# Side-chain swaps in a minibinder against YajD

The target was the putative HNH nuclease YajD, possibly a single domain of it.

Target sequence: MPIFIQRAQYLRGELMPIYKRCSRCGKRIQTGSRCPCQKERHREYDRYSRDNKSKKFYDSAEWQRIRENVLDMDQYIDVYMYMTEGVVIRADTVHHVIPLRDDWNKRNDPDNLMSLNHDTHSKIEQIYKTDKGKIQIELQKMLNEYRELVRQGAV

Starting 90-residue binder: MSDEQIERLAQIILLLYEHAESEEEFLRRVSVVFRYKDDDQPRRALEKIREMLEEAERSGGGSSSTARRYVRQIEKVVRRFLRERRRRRR

Here is the predicted structure of the unmutated complex.
Amino acid sequence: MPIFIQRAQYLRGELMPIYKRCSRCGKRIQTGSRCPCQKERHREYDRYSRDNKSKKFYDSAEWQRIRENVLDMDQYIDVYMYMTEGVVIRADTVHHVIPLRDDWNKRNDPDNLMSLNHDTHSKIEQIYKTDKGKIQIELQKMLNEYRELVRQGAV
Amino acid sequence: MSDEQIERLAQIILLLYEHAESEEEFLRRVSVVFRYKDDDQPRRALEKIREMLEEAERSGGGSSSTARRYVRQIEKVVRRFLRERRRRRR
Repeated sequence: MPIFIQRAQYLRGELMPIYKRCSRCGKRIQTGSRCPCQKERHREYDRYSRDNKSKKFYDSAEWQRIRENVLDMDQYIDVYMYMTEGVVIRADTVHHVIPLRDDWNKRNDPDNLMSLNHDTHSKIEQIYKTDKGKIQIELQKMLNEYRELVRQGAV
Repeated sequence: MSDEQIERLAQIILLLYEHAESEEEFLRRVSVVFRYKDDDQPRRALEKIREMLEEAERSGGGSSSTARRYVRQIEKVVRRFLRERRRRRR
């Protein structure tokens, strides 16, 4: 039986009365509390946003609209974990398959944008350091397949 | 849609419910999820959600009133979605 069912039962049985999951990271938090991932997100932006051009882009209203649209397209779940492990995990970030510095013109192209949980995003960024070309091809294929499944009503 | 697919759909809806900050946000996201699905899939997902919450309640020792409240809130929004979609199709 997939891990997916075990995680759902665990989550439902132990935390429903007093917790909710963070909309960005999926962590359990007390209802009404601010999630620690907001602080982690600011630190991630500082680490990745040393280029003034990139910082302006991520702050732009246009990016925020595209980001929300991509999350909608992907049904607010982590595409990578769903496609590789069959696990439903909340997406809280949108990953550029081809990075901004490699092709600026694809920065707002939904075909280049993939919904992920921040933990998944961090793991994938490590793979980019050692096997960038291969991981980009795999992610693009995976994204296309996922969105076709969604369009077919299969997800 | 297979039983396995319905189960995954149910889990997506539960995740959206847990993280929604308002009923209107939840309704909007539910509308996106059900966009390419007929009326049967939302109904089957609701039944699965009920089963999952009842099972989790038994295994976790939680309050039956909490699970029932979650089911009622989710059902309210899904039924509202179906009602509004049927109106647009007329």

The target site ran from Glu68 to Arg90 and included the tail, Val150 to Val155. The binder approached it mainly through its first two helices and the loop after them. All structures and effects on binding were computed from a prediction of the interface, and none was measured. Each trial was compared with the working design, the best one up to that point.

## Trial 1: Glu18Gln and Gly60Ile

This pair was predicted to reduce affinity sharply. Neither binder position, in helices 1 and 3, had touched the target steadily, yet the variant had no reliable placement. Contacts did not explain the loss, though replacing flexible glycine with branched isoleucine might have strained the fold.

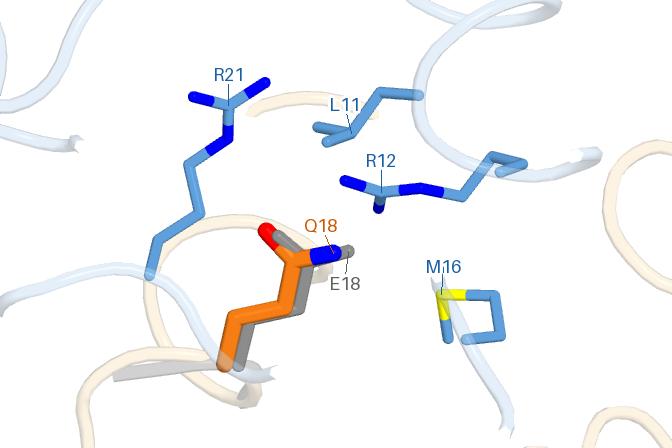
Glu18Gln overlaid on the earlier pose near target Leu11, Arg12, Met16 and Arg21, with the old side chain gray, the new one orange and target residues blue. Dashes in these pictures mark polar contacts in a single prediction; the discussion ignores those that don't recur across predictions.

## Trial 2: His19Thr and Val33His

In the model, these swaps severely impaired recognition. Binder His19 in helix 1 had rested against target Arg90, and Val33 in helix 2 against target Gln75. No dependable complex emerged. Threonine may have been too short, or histidine too bulky for valine's place.

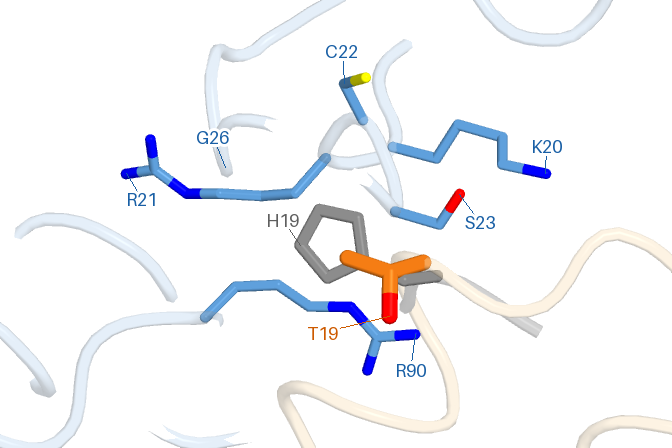
His19Thr overlaid on the earlier pose near target Arg90 and Lys20 to Ser23.

## Trial 3: Val32Ile and Pro42Ala

Against the working design, the predicted advantage went to the variant. Binder Ile32 in helix 2 leaned on target Asp72 as valine had, perhaps fitting more snugly with its extra carbon. Position 42 made no steady target contact before or after, but alanine may have suited helix 3 better than proline. Neither swap could be credited alone, and both entered the working design.

In this complex, binder His19 and Arg29 also formed hydrogen bonds to target Arg90 and Tyr76, respectively.

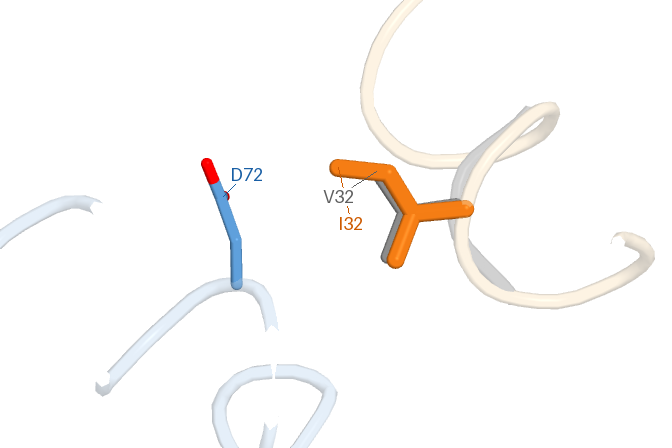
Val32Ile beside target Asp72.

## Trial 4: Tyr36Asn and Lys37Arg

In simulation, this variant bound far less favorably than the working design. In the binder's loop, Tyr36 had lain against target Val150 and Arg151, while Lys37 touched Gly153 and hydrogen-bonded to the Val155 backbone. The variant could not be placed with confidence. Asparagine gave up a broad aromatic surface, and arginine, though still positive, may have fitted the tail poorly.

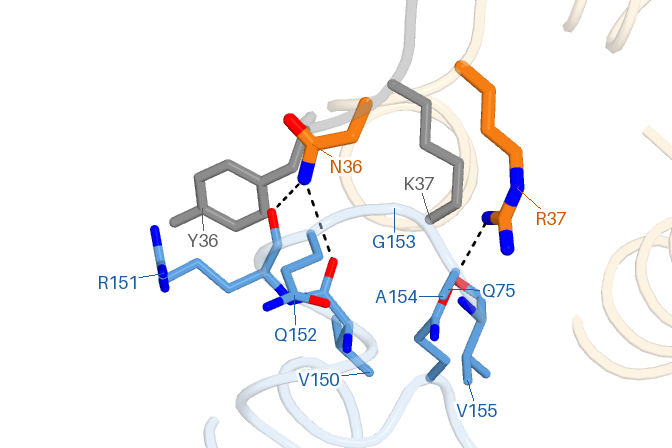
Tyr36Asn and Lys37Arg with target Gln75 and Val150 to Val155.

## Trial 5: Met1Thr and Ile12Met

The prediction classed this pair as strongly affinity-reducing. Binder Met1, at the chain's start, had touched target Ala154, and Ile12 in helix 1 had nestled against Ile77 and Val88. The new binding mode was uncertain. Methionine kept position 12 hydrophobic, so its shape, or the shorter threonine at position 1, may have been responsible.

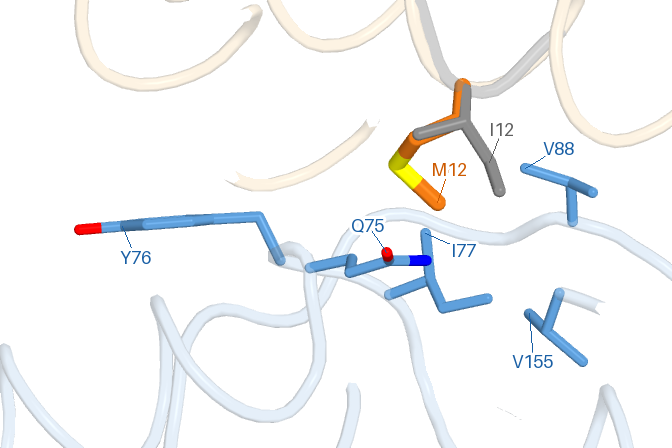
Ile12Met overlaid on the earlier pose near target Ile77 and Val88.

## Trial 6: Met1Leu and Leu16Ile

The modelled interaction lost much of its strength. Binder Leu1 preserved the contact with target Ala154, but Ile16 in helix 1 lost leucine's steady contact with target Tyr76, and the binder shifted. Isoleucine branches closer to the backbone and may have missed the ring, although that swap was not tested alone.

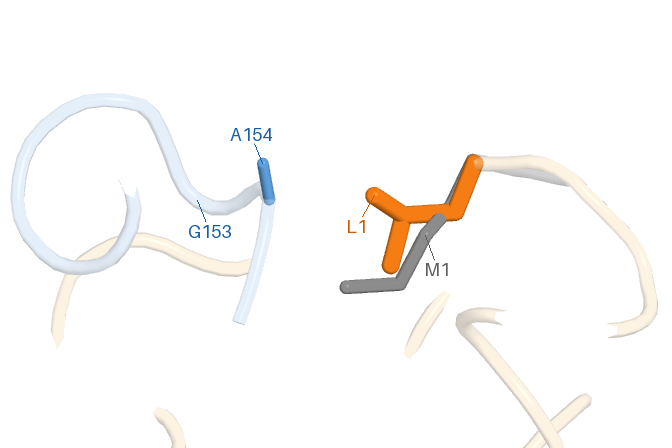
Met1Leu near target Gly153 and Ala154, with the old binder overlaid on the new pose.

## Trial 7: Ile12Val and His19Phe

These swaps were predicted to reduce affinity. Binder Val12 still met target Ile77 and Val88. Phe19 touched Arg90 and also Tyr76, but could not make histidine's hydrogen bond to Arg90. Binder Arg8 and Leu15 both lost contact with target Val88. The added aromatic contact apparently did not offset these losses.

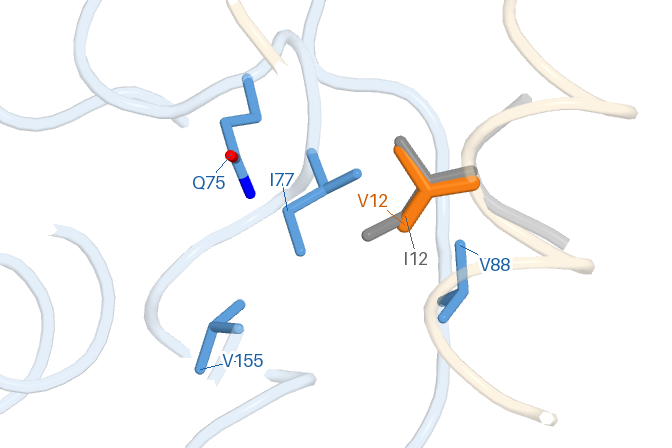
Ile12Val beside target Ile77 and Val88.

## Trial 8: Leu15Phe and Arg29Ile

According to the model, recognition suffered badly. Binder Leu15 in helix 1 had contacted target Val88 and Arg90, while Arg29 in helix 2 lay along Tyr76 and hydrogen-bonded to it. No trustworthy arrangement remained. Phenylalanine may have crowded its site, and isoleucine had no side-chain donor for the bond.

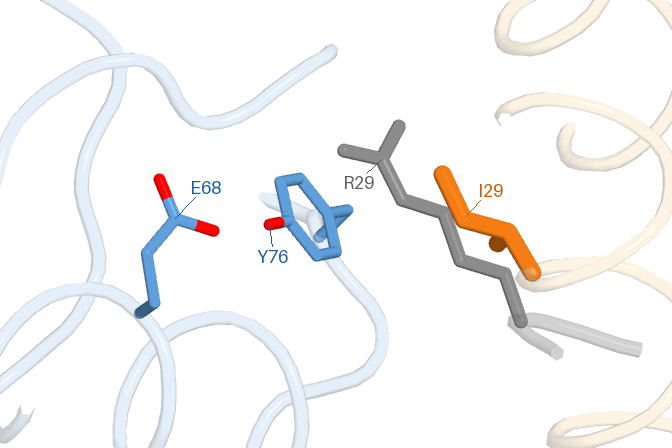
Arg29Ile overlaid on the earlier pose near target Glu68 and Tyr76.

## Trial 9: His19Phe and Arg29His

The computed comparison favored the working design by a wide margin. The variant replaced the binder's hydrogen-bonding partners for target Arg90 and Tyr76, and its position was unresolved. Because Phe19 had allowed a defined complex in trial 7, suspicion fell partly on His29, which lacked arginine's reach and dependable charge.

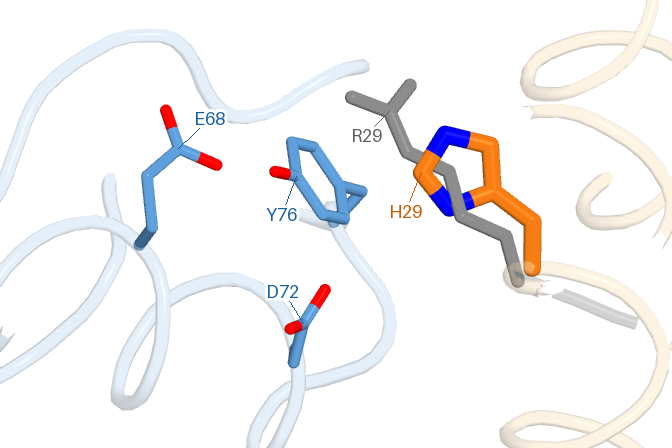
Arg29His overlaid on the earlier pose near target Glu68, Asp72 and Tyr76.

## Trial 10: Gln5Met and His19Trp

The simulated variant bound much less favorably. In binder helix 1, Met5 made fuller contact with target Ala154, which glutamine had only grazed, while Trp19 touched Arg90 without the hydrogen bond. The binder moved, separating its Met1 from Ala154 and its Arg8 from target Gly86. Either larger side chain could have displaced the helix.

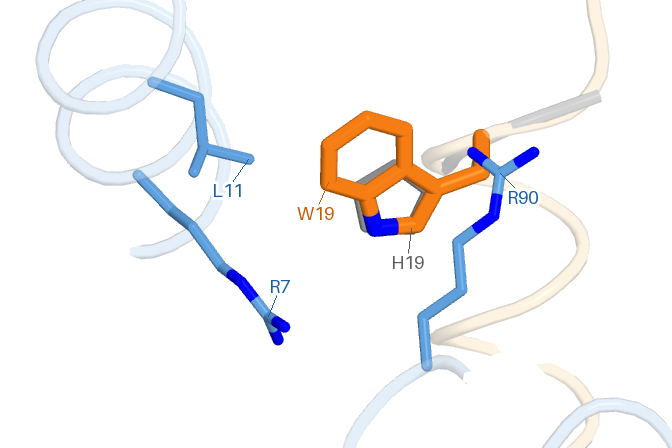
His19Trp near target Arg7, Leu11 and Arg90, with the old binder overlaid on the new pose.

## Trial 11: Gln11Asp and Gln41Leu

This pair was classed as a large predicted loss of affinity. Binder Gln11 in helix 1 had rested on target Val88, and Gln41 in helix 3 had only brushed Gly153. The variant found no convincing seat. Short, charged aspartate was plausibly a poor neighbor for valine, though the leucine may have contributed.

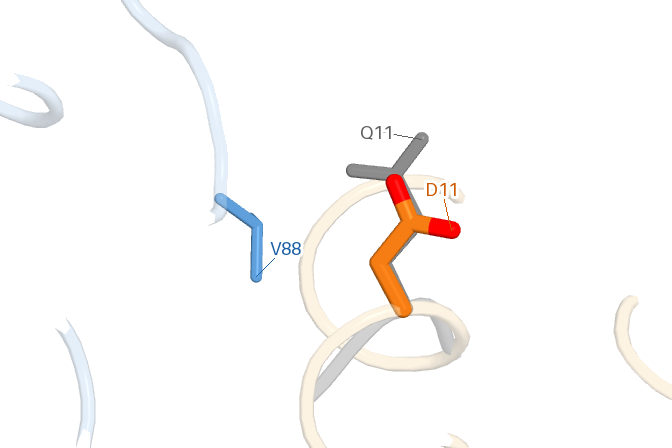
Gln11Asp overlaid on the earlier pose near target Val88.

## Trial 12: Met1Asn and Ile12Asn

The computed interaction became far weaker. Polar asparagines replaced the binder's hydrophobic partners for target Ala154, Ile77 and Val88, and no reliable complex formed. Burying an amide against Ile77 and Val88, whose side chains cannot hydrogen-bond, was probably costly.

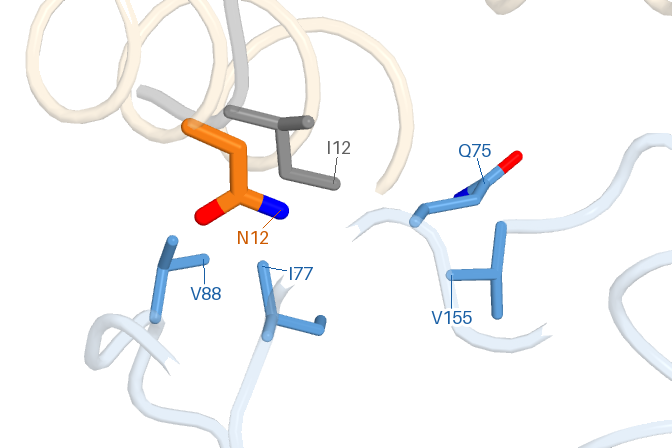
Ile12Asn overlaid on the earlier pose near target Ile77 and Val88.

## Trial 13: Gln11Val and His19Glu

These swaps were expected to lower affinity greatly. Binder Gln11 had contacted target Val88, and His19 had bonded to Arg90. On paper, valine suited the first and glutamate the second, yet the variant's placement was doubtful. Simple matching of polarity and charge did not explain this result.

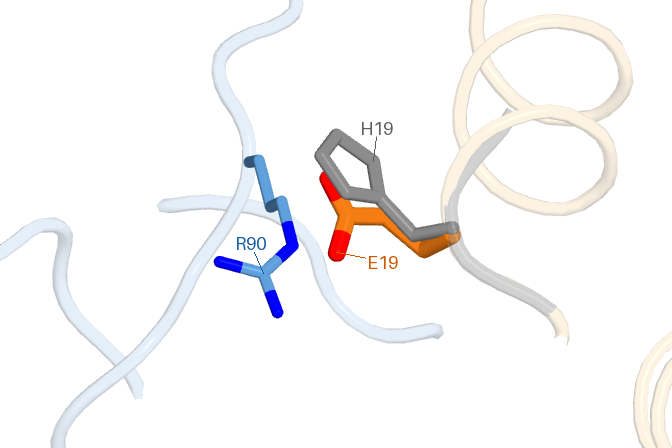
His19Glu overlaid on the earlier pose near target Arg90.

## Trial 14: Arg28Lys and Arg29Glu

The model indicated heavily impaired recognition. In binder helix 2, Arg28 had formed a salt bridge with target Asp72, and Arg29 had engaged Tyr76. The variant had no credible pose. Lysine kept the charge with less reach, while Glu29 may have been repelled by target Glu68 and Asp72.

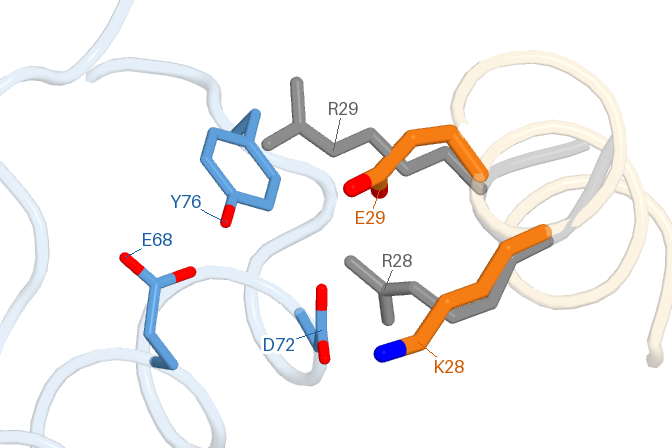
Arg28Lys and Arg29Glu with target Glu68, Asp72 and Tyr76.

## Trial 15: Arg8Lys and Glu18Gln

Here the predicted advantage lay with the variant. Binder Lys8 in helix 1 kept arginine's contacts with target Tyr82 and Val88 and its hydrogen bond to the Gly86 backbone, though it no longer pressed against Gly86. Gln18, like glutamate, made no steady target contact. The binder shifted, and its Arg29 gained a salt bridge to target Glu68 and its Lys37 a hydrogen bond to Gln75.

The slimmer lysine or the removal of a negative charge may have allowed this fit. Both swaps were kept. That Gln18 was tolerated here suggested Gly60Ile had caused the loss in trial 1, although the backgrounds differed.

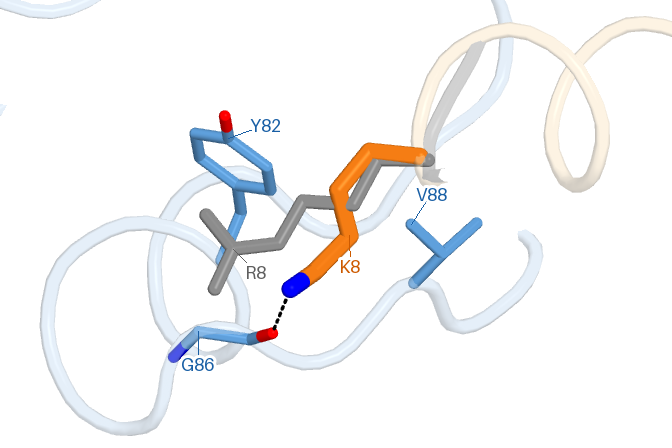
Arg8Lys near target Tyr82, Gly86 and Val88, with the old binder overlaid on the new pose.

## The final design

The best design carried Arg8Lys, Glu18Gln, Val32Ile and Pro42Ala. It was predicted to bind far better than the start, through a confidently modelled interface.

Final sequence: MSDEQIEKLAQIILLLYQHAESEEEFLRRVSIVFRYKDDDQARRALEKIREMLEEAERSGGGSSSTARRYVRQIEKVVRRFLRERRRRRR

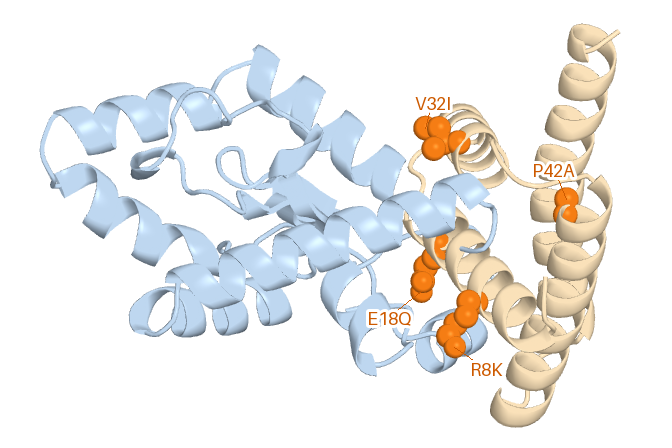
The final complex, with the target pale blue, the binder pale orange and side chains that differ from the start as orange spheres.

## What the target wanted from a binder

Along binder helix 1, the predictions favored aliphatic Ile12 and Leu15 against the target's hydrophobic Ile77 and Val88 patch, with neutral Gln11 alongside and Leu16 against Tyr76. They also favored a hydrogen-bond donor at position 8 for the Gly86 backbone, and histidine at 19, which both touched and bonded to Arg90.

In helix 2, they favored long, positive Arg28 and Arg29 facing target Asp72, Glu68 and Tyr76, with compact hydrophobic residues at 32 and 33. Binder Met1, aromatic Tyr36 and Lys37 held the target's tail.

Because swaps came in pairs, individual blame remained uncertain. Still, the predictions argued against short polar residues at positions 11, 12 and 36, larger rings at 15 and 19, and loss of arginine at 29. Even conservative swaps such as Leu16Ile appeared in poorer variants, so side-chain shape seemed to matter along with chemistry.